# Mutating a nanobody against an iron-only hydrogenase system regulator

The target is an iron-only hydrogenase system regulator from Eubacteriales, or possibly one domain of it. Its site consists mainly of two helical stretches and nearby loops.

Target sequence: MSAEVENRIAVISIIIEELKNAGRINELLSENAEHIIGRMGIPHRHRDLSIICIVLDAPMDVVSSLSGKIGMIDGVTSKTVTGKKSYKNQKPF

Starting nanobody: QVQLQESGGGLVQPGGSLRLSCAASGRLSDDYYVSWFRQAPGKEREFVAVANRRATKIFYADSVQGRFTVSRDDAKNTVYLQMNSLKPEDTAVYYCAIDDRSGGRIEKTYWGQGTQVTVSA

In silico complex, binder last:
């Protein structure tokens, strides 16, 4: 039995309504940067909020752990969508 | 070097309770996360819960929300998972994991060896 982990594609949508907590979000994303294949941020100054969307290629325990860590933060709403297919995390190409 | 040891697993009837322990030895920073995962045979490992060091902020998977509670004993460097209202679907090997942070980075993730929980009529 292989000890290899399979990756999933996931999207995490994050709405930051208490901007003082944006630093904590950015730290979490930086800590997982090796798994992030895309990121978009929209400051919505009219309503004093910020929106971040990230795309992950990662094992499910990484995806769900990151989602949970984001979910602990006050003033932040997030949702995670995961693809149905798994991918083997082996060759760099 | 940090070492984690889970304990408290066993066989229990549906509706019963168990308390799992995750004891950490060695030095951790002041800024780490503790997570619980579980894995049933033939299934992917499933997230259960994550907490900050002091267990003042905790996030649970929907499947266990309201039934499981994370707590800790700082003097013993031990984190607990109280599992109530257990169902056969909760049968799995339960793992604790620690993401130790240093300077805003996860320096190392430590895993325990797992403890078996079996919920059987």
């Amino acid at each position: 039995m292989s000890a290899e982990v399979e990756n999933r594609i996931a999207v995490i949508s994050i709405i930051i309504e208490e901007l003082k907590n944006a630093g904590r979000i950015n730290e979490l994303l930086s800590e997982n940067a090796e798994h992030i294949i895309g990121r978009m941020g929209i400051p919505h100054r009219h309503r004093d909020l910020s929106i971040i969307c990230i795309v992950l290629d990662a094992p499910m325990d990484v995806v769900s752990s990151l989602s949970g860590k984001i979910g602990m933060i006050d003033g932040v709403t997030s949702k995670t969508v995961t693809g149905k297919k798994s991918y083997k995390n082996q060759k760099p190409f | 070097q940090v070492q984690l040891q889970e304990s408290g697993g066993g066989l229990v009837q549906p509706g019963g309770s168990l308390r799992l322990s995750c004891a950490a030895s060695g030095r951790l920073s002041d800024d780490y996360y503790v997570s619980w995962f579980r894995q049933a045979p033939g299934k992917e490992r499933e997230f259960v819960a994550v907490a900050n060091r002091r267990a003042t902020k905790i996030f649970y998977a929907d499947s266990v929300q309201g039934r499981f509670t994370v707590s800790r004993d700082d003097a013993k460097n031990t984190v607990y998972l109280q599992m109530n209202s257990l169902k056969p679907e909760d049968t799995a090997v339960y793992y604790c994991a620690i993401d130790d942070r240093s300077g805003g980075r996860i320096e190392k993730t430590y895993w325990g060896q797992g403890t078996q929980v079996t919920v059987s009529a």

Residues are numbered sequentially along each chain, not by an antibody scheme, and all mutations are in the binder. Every complex is modelled, so structures and outcomes alike are predictions rather than measurements.

Initially, binder Y33 in CDR1 and V50 and F59 in CDR2 cover a patch formed by target L28, G68, K69, G71 and M72. Framework residues F37 and F47 rest against target D61, S64 and S65. Salt bridges join binder E44, R45, K57 and D99 to target R8, D61, D74 and K69, respectively, and binder R101 to target E27 and E31. This design is the current lead as the trials begin.

Trial 1. A51I and F59L alter CDR2, where A51 grazes target M72 and F59 lies against G68 and G71. Predicted affinity decreases sharply, and the binder cannot be placed reliably. Glycines leave a helix surface flat, which leucine may cover poorly, but the larger I51 could also be responsible.

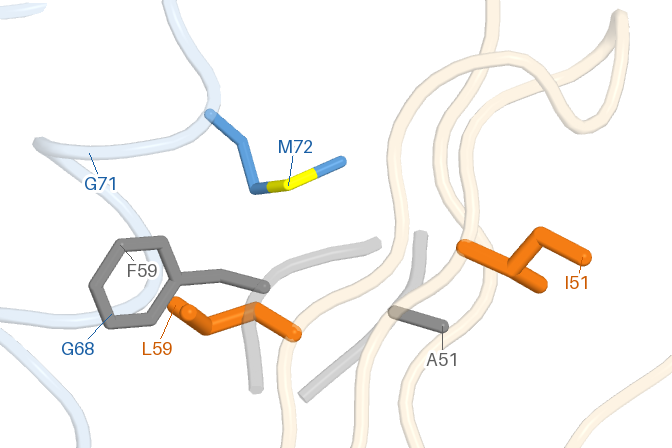
F59L and A51I near target G68, G71 and M72, with old side chains gray, new ones orange and target residues blue. Dashes in these pictures mark polar contacts in a single prediction; the text counts only contacts that most of the models share.

Trial 2. Y33Q, V50N and G104H span all three CDRs. Y33 contacts target L28, K69 and M72, V50 contacts G68, K69 and M72, and G104 skims E27 and E31. The variant ranks far worse, with no dependable binding geometry. Amides need hydrogen-bond partners, which this largely nonpolar patch may not supply.

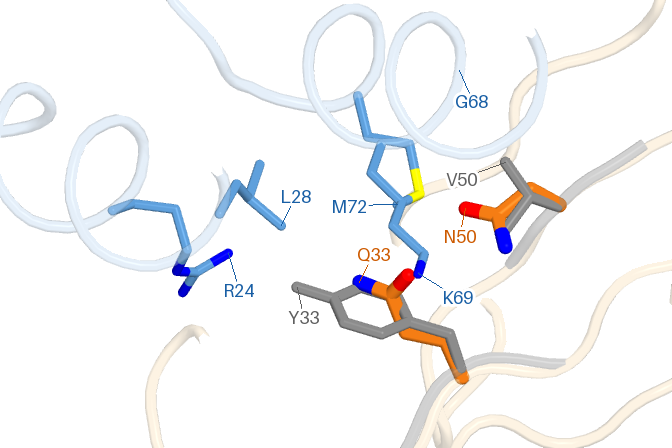
Y33Q and V50N with target R24, L28, G68, K69 and M72.

Trial 3. Y33G removes one side chain touching target K69 and M72, while V50L enlarges another. A large predicted loss follows, and the complex is uncertain. Leucine's extra carbon probably cannot replace an entire ring.

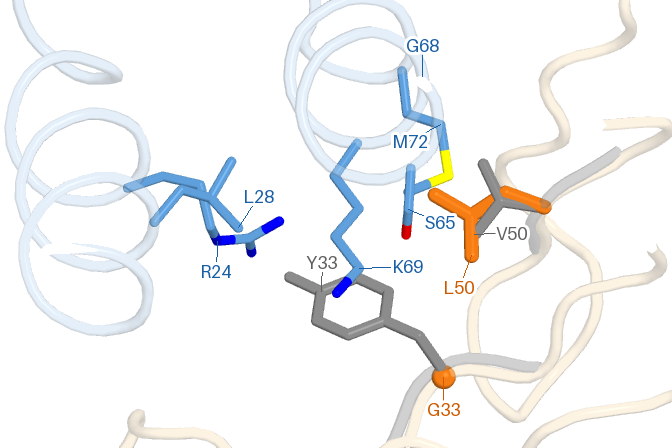
V50L and Y33G with target R24, L28, S65, G68, K69 and M72.

Trial 4. V50A and F59G trim the CDR2 side chains that meet over target G68. The pair is predicted to be strongly deleterious and yields no trustworthy model. Since target glycine has no side chain, the binder presumably must supply the bulk here.

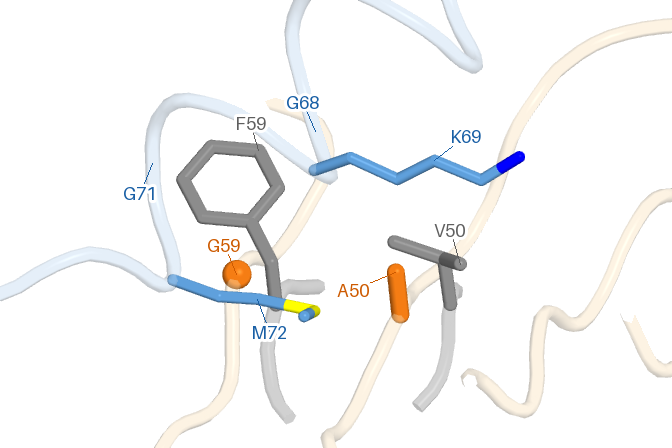
V50A and F59G beside target G68, K69, G71 and M72.

Trial 5. G104T and R105W change CDR3 residues that only brush the target, G104 at E27 and E31, and R105 at E31. The variant underperforms badly in silico, its orientation unresolved. Such light contacts do not explain the loss, though the loop's shape may change.

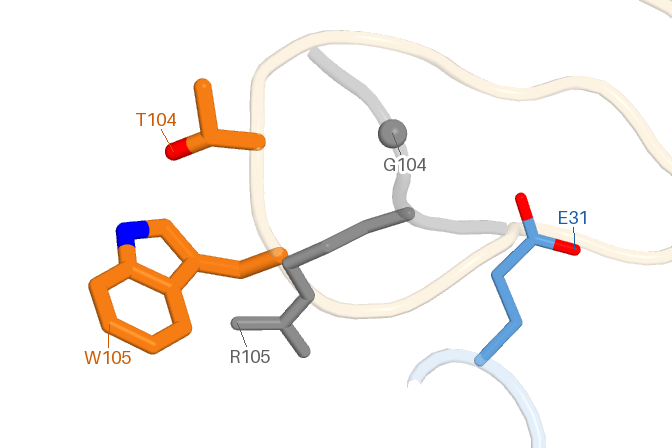
R105W and G104T near target E31.

Trial 6. V50F puts a ring where valine meets target G68, K69 and M72, and K57R replaces the CDR2 lysine that touches M72 and pairs with D74. Predicted affinity decreases steeply, without a credible arrangement of the chains. Arginine preserves the charge, so crowding by F50 is plausible, though not isolated.

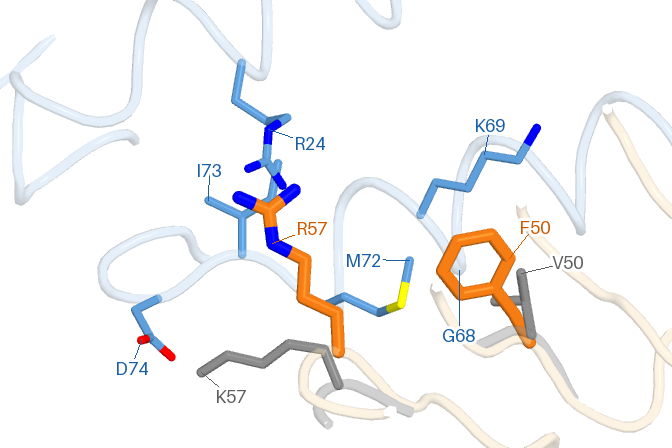
K57R and V50F with target R24, G68, K69, M72, I73 and D74.

Trial 7. V50Q and K57T give the same positions, both touching target M72, neutral polar side chains. The design ranks far worse and has no clear placement. Threonine cannot form the salt bridge to target D74, and burying glutamine may add a penalty.

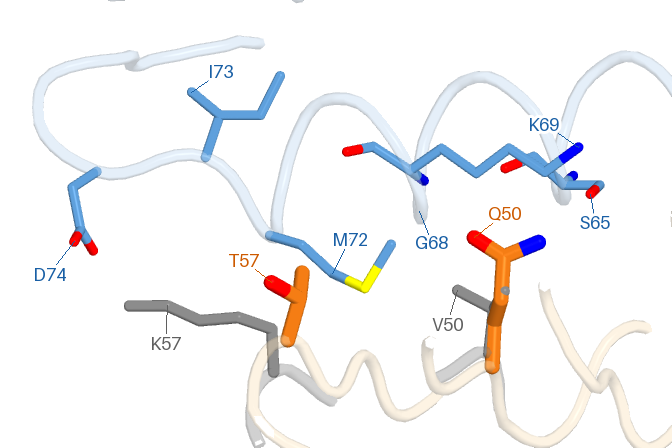
V50Q and K57T with target S65, G68, K69, M72, I73 and D74.

Trial 8. F59I replaces the ring over target G68 and G71, and R101W replaces the CDR3 arginine paired with E27 and E31. Predicted affinity increases greatly, making this variant the current lead. I59 keeps the glycine contacts and adds target M72, while W101 lies against R24, E27 and L28. Binder R105 and the I106 backbone now engage target E27, binder F37 reaches S65, and Y33 leaves L28. Tryptophan may help by burying leucine and the carbon stems of its charged neighbours, although the two mutations are not tested separately.

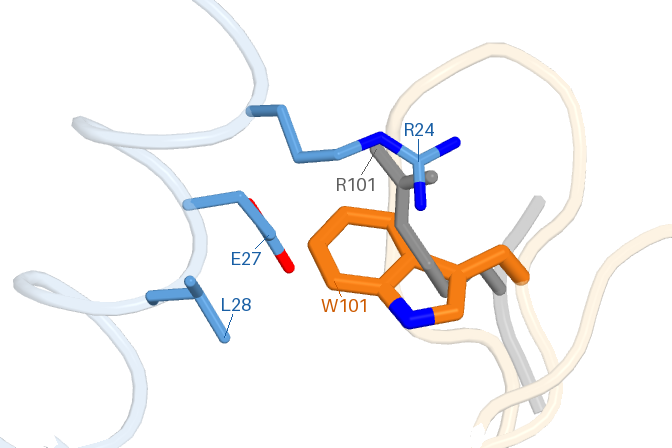
R101W with target R24, E27 and L28.

Trial 9. V50G removes the side chain over target G68. I106T changes a CDR3 residue that contacts target E27 and E31 and hydrogen-bonds to E27 through its backbone. The predicted loss is large, and the binding mode is undetermined. Both mutations remove nonpolar surface, probably loosening the fit.

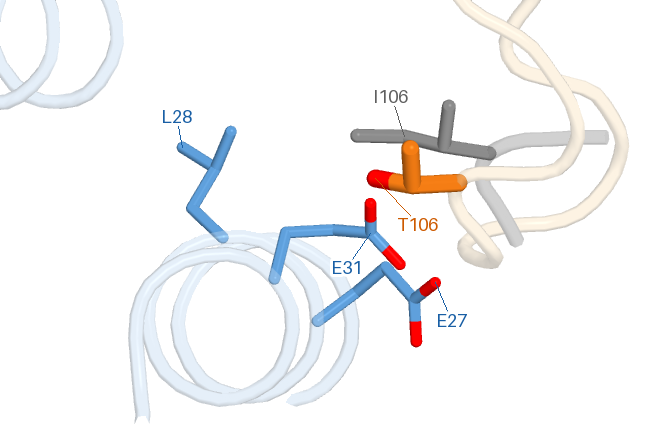
I106T beside target E27, L28 and E31.

Trial 10. Y33L replaces a tyrosine that now hydrogen-bonds to target R24 while touching K69 and M72, and R105K replaces an arginine salt-bridged to E27. The variant ranks far below the current lead. L33 still touches target K69 and M72 but lacks the hydrogen bond, and K105 touches E27 without a salt bridge. New contacts from binder N52 to target M72 and from K57 to the G71 backbone apparently cannot offset losing those bonds or the ring.

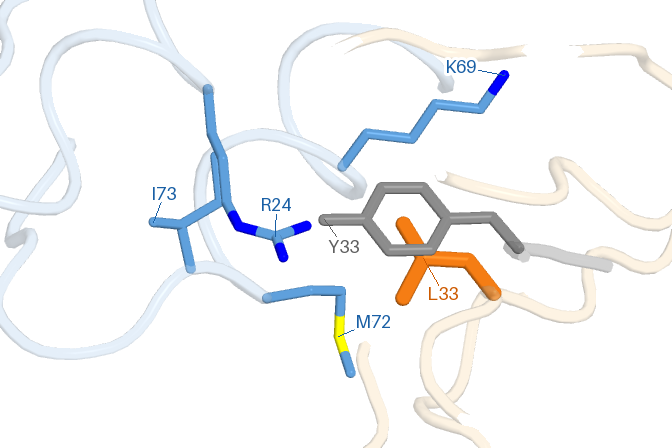
Y33L with target R24, K69, M72 and I73.

Trial 11. D31N and Y33F alter CDR1 residues that hold target R24 by a salt bridge and a hydrogen bond, respectively. I59G removes the side chain covering target G68, G71 and M72. Together they are predicted to be highly deleterious, and no convincing complex emerges. The lost charge or a gap at position 59 could account for this.

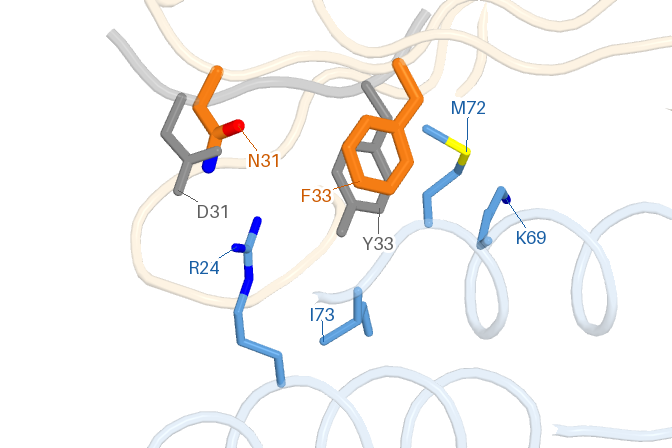
Y33F and D31N near target R24, K69, M72 and I73.

Trial 12. Y33D swaps the ring on target K69 and M72 for an acid, and N52Y enlarges a CDR2 residue at the fringe of M72. Predicted affinity decreases markedly, leaving the geometry in doubt. Despite nearby positive charges, aspartate is probably too short and polar to cover methionine.

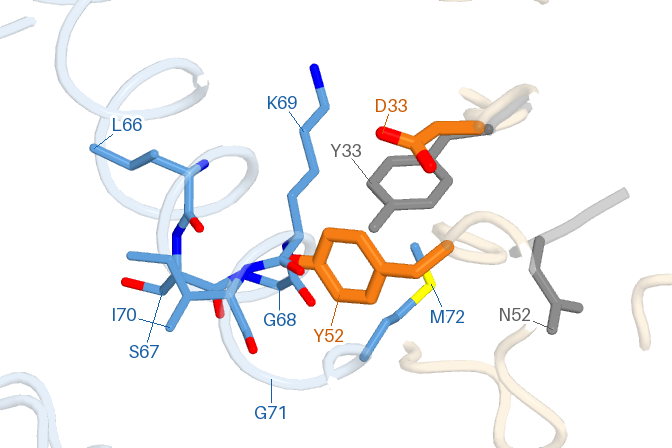
N52Y and Y33D along target L66 through M72.

Trial 13. Y33F removes the hydroxyl bonded to target R24, R54A shortens a CDR2 residue with no persistent contact, and I59F restores the original ring where isoleucine touches G68, G71 and M72. The variant outperforms the current lead in silico and replaces it. F33 retains target K69 and M72, F59 contacts just G68, binder F47 gains D61, and V50 loses M72. These contacts do not clearly explain the gain. The hydroxyl and I59 are evidently dispensable here, which points toward D31N or I59G in trial 11 and toward W101 in trial 8.

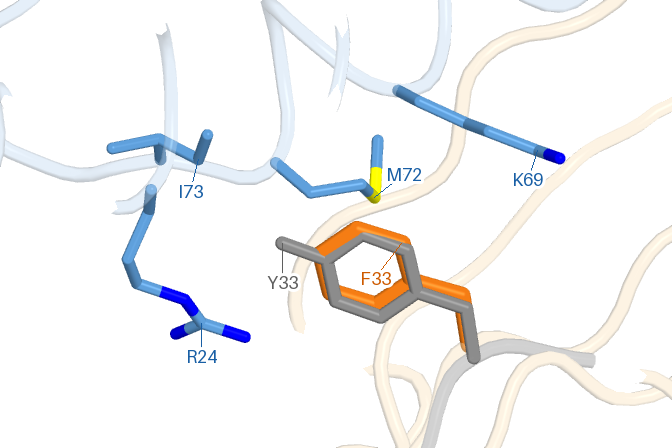
Y33F with target R24, K69, M72 and I73.

Trial 14. S35E lengthens a CDR1 residue that scarcely reaches target K69, and K57R replaces the lysine on M72 and D74. The result is a large predicted loss. Yet E35 pairs with target K69 and hydrogen-bonds to S65, while R57 keeps lysine's contacts and adds a hydrogen bond to the M72 backbone. Binder F37 loses target S65. Stripping water from glutamate may cost more than the new bonds return, although R57 could also contribute.

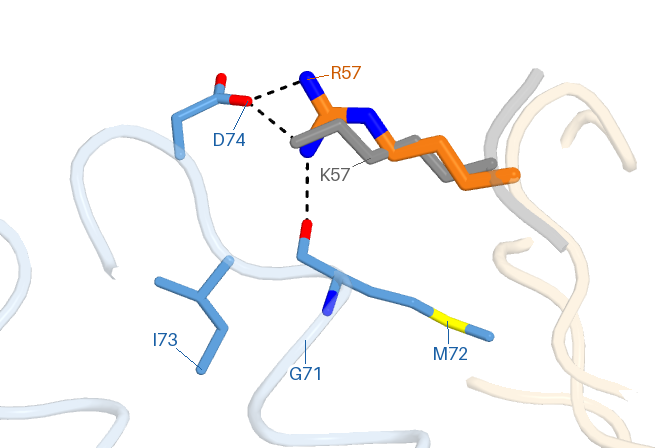
K57R beside target G71, M72, I73 and D74.

Trial 15. S35D adds an acid near target K69, K57E reverses the charge paired with D74, and I58L alters a CDR2 residue marginally touching M72. The design ranks far worse, with no reliable docking. Repulsion between binder E57 and target D74 is a likely contributor.

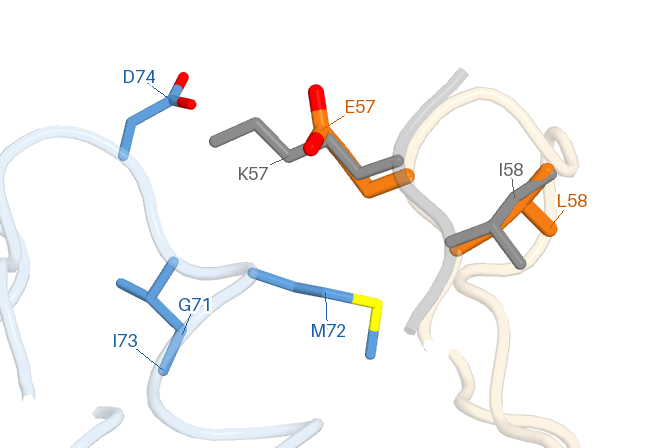
K57E and I58L with target G71, M72, I73 and D74.

Trial 16. A51H and G104R enlarge residues that lightly touch the target, A51 at M72 and G104 at G23 and E27. Predicted affinity increases, and both mutations enter the current lead. H51 still only grazes target M72, whereas R104 rests on G23 and the binder's G103 backbone gains a hydrogen bond to R24. This suggests better seating of CDR3, though H51 may help indirectly.

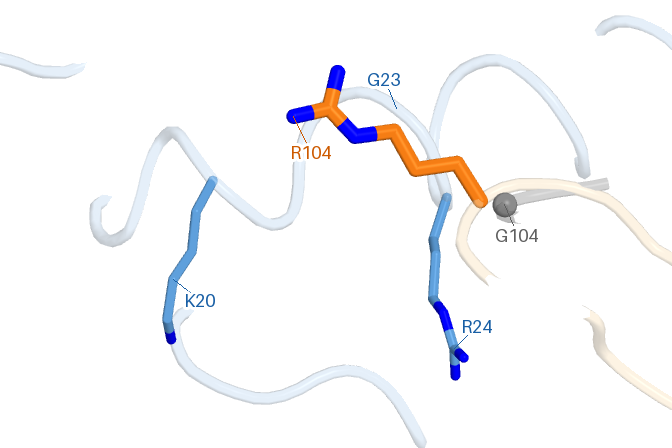
G104R near target K20, G23 and R24.

Trial 17. F33N replaces the ring on target K69 and M72, and W101Y shrinks the one on R24, E27 and L28. The variant underperforms severely in silico and cannot be positioned with confidence. Reduced hydrophobic cover on both helices is a reasonable explanation.

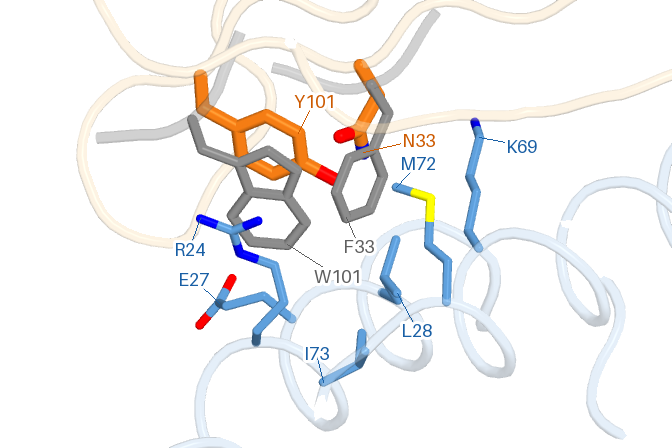
W101Y and F33N with target R24, E27, L28, K69, M72 and I73.

Trial 18. F33V shortens the side chain on target K69 and M72, S35R adds a positive charge near K69, and V50I enlarges the valine on G68. Predicted affinity decreases greatly, and the interface is poorly defined. Ring loss, charge repulsion and crowding are all possible causes.

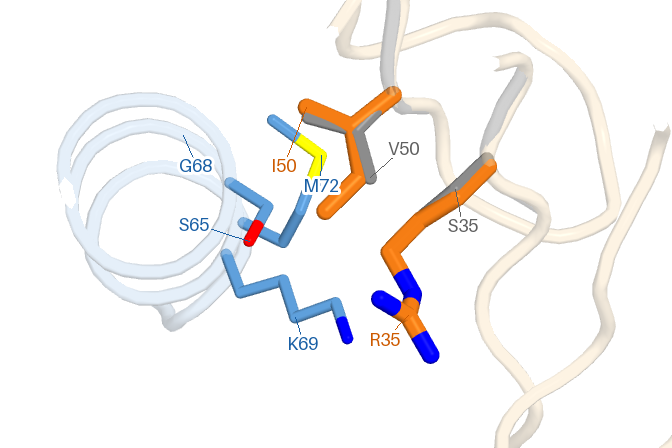
V50I and S35R with target S65, G68, K69 and M72.

Trial 19. V50T adds a hydroxyl over target G68, N52K introduces a charge at the edge of M72, and R105K changes the residue lying against E27. The combination is predicted to be strongly deleterious, with no well-supported complex. Threonine resembles valine in shape, so polarity may matter, but either lysine could also be at fault.

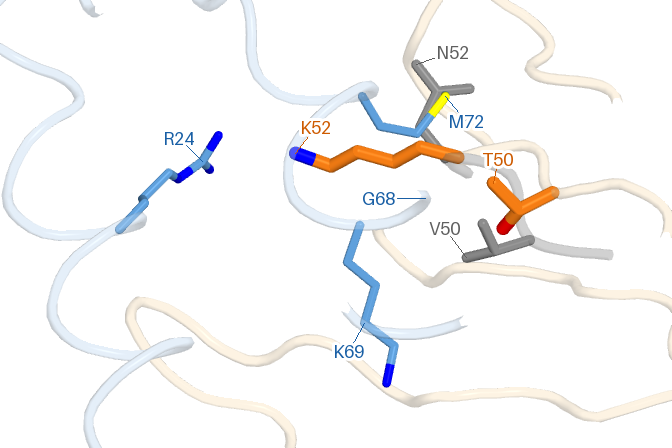
V50T and N52K with target R24, G68, K69 and M72.

The best design comes from trial 16. It carries Y33F, A51H, R54A, R101W and G104R, has a confidently modelled interface, and ranks far better than the start.

Final nanobody: QVQLQESGGGLVQPGGSLRLSCAASGRLSDDYFVSWFRQAPGKEREFVAVHNRAATKIFYADSVQGRFTVSRDDAKNTVYLQMNSLKPEDTAVYYCAIDDWSGRRIEKTYWGQGTQVTVSA

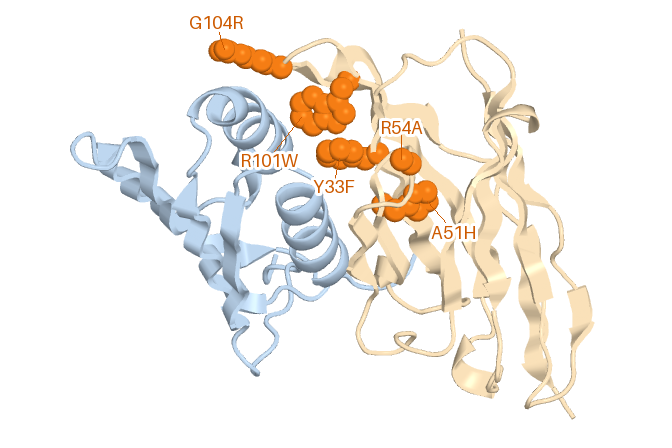
The final complex, with the target pale blue, the binder pale orange and side chains that differ from the start as orange spheres.

Against this target, the predictions favor a hydrophobic centre: an aromatic ring at binder position 33 over target K69 and M72, valine at 50 and phenylalanine or isoleucine at 59 over G68, and tryptophan at 101 across R24, E27 and L28. Framework F37 and F47, never varied, extend this cover toward target D61 and S65.

Around that centre, the favored design pairs binder D31, R45, K57 and D99 with target R24, D61, D74 and K69, respectively. Its CDR3 sets R104 against target G23, and R105 and I106 against E27.

The predictions argue against nonaromatic residues at binder position 33, charges at 35, glycine at 59, and replacing V50, K57 or R105. Each of these changes comes with other mutations, so the cautions rest on recurring patterns rather than isolated effects.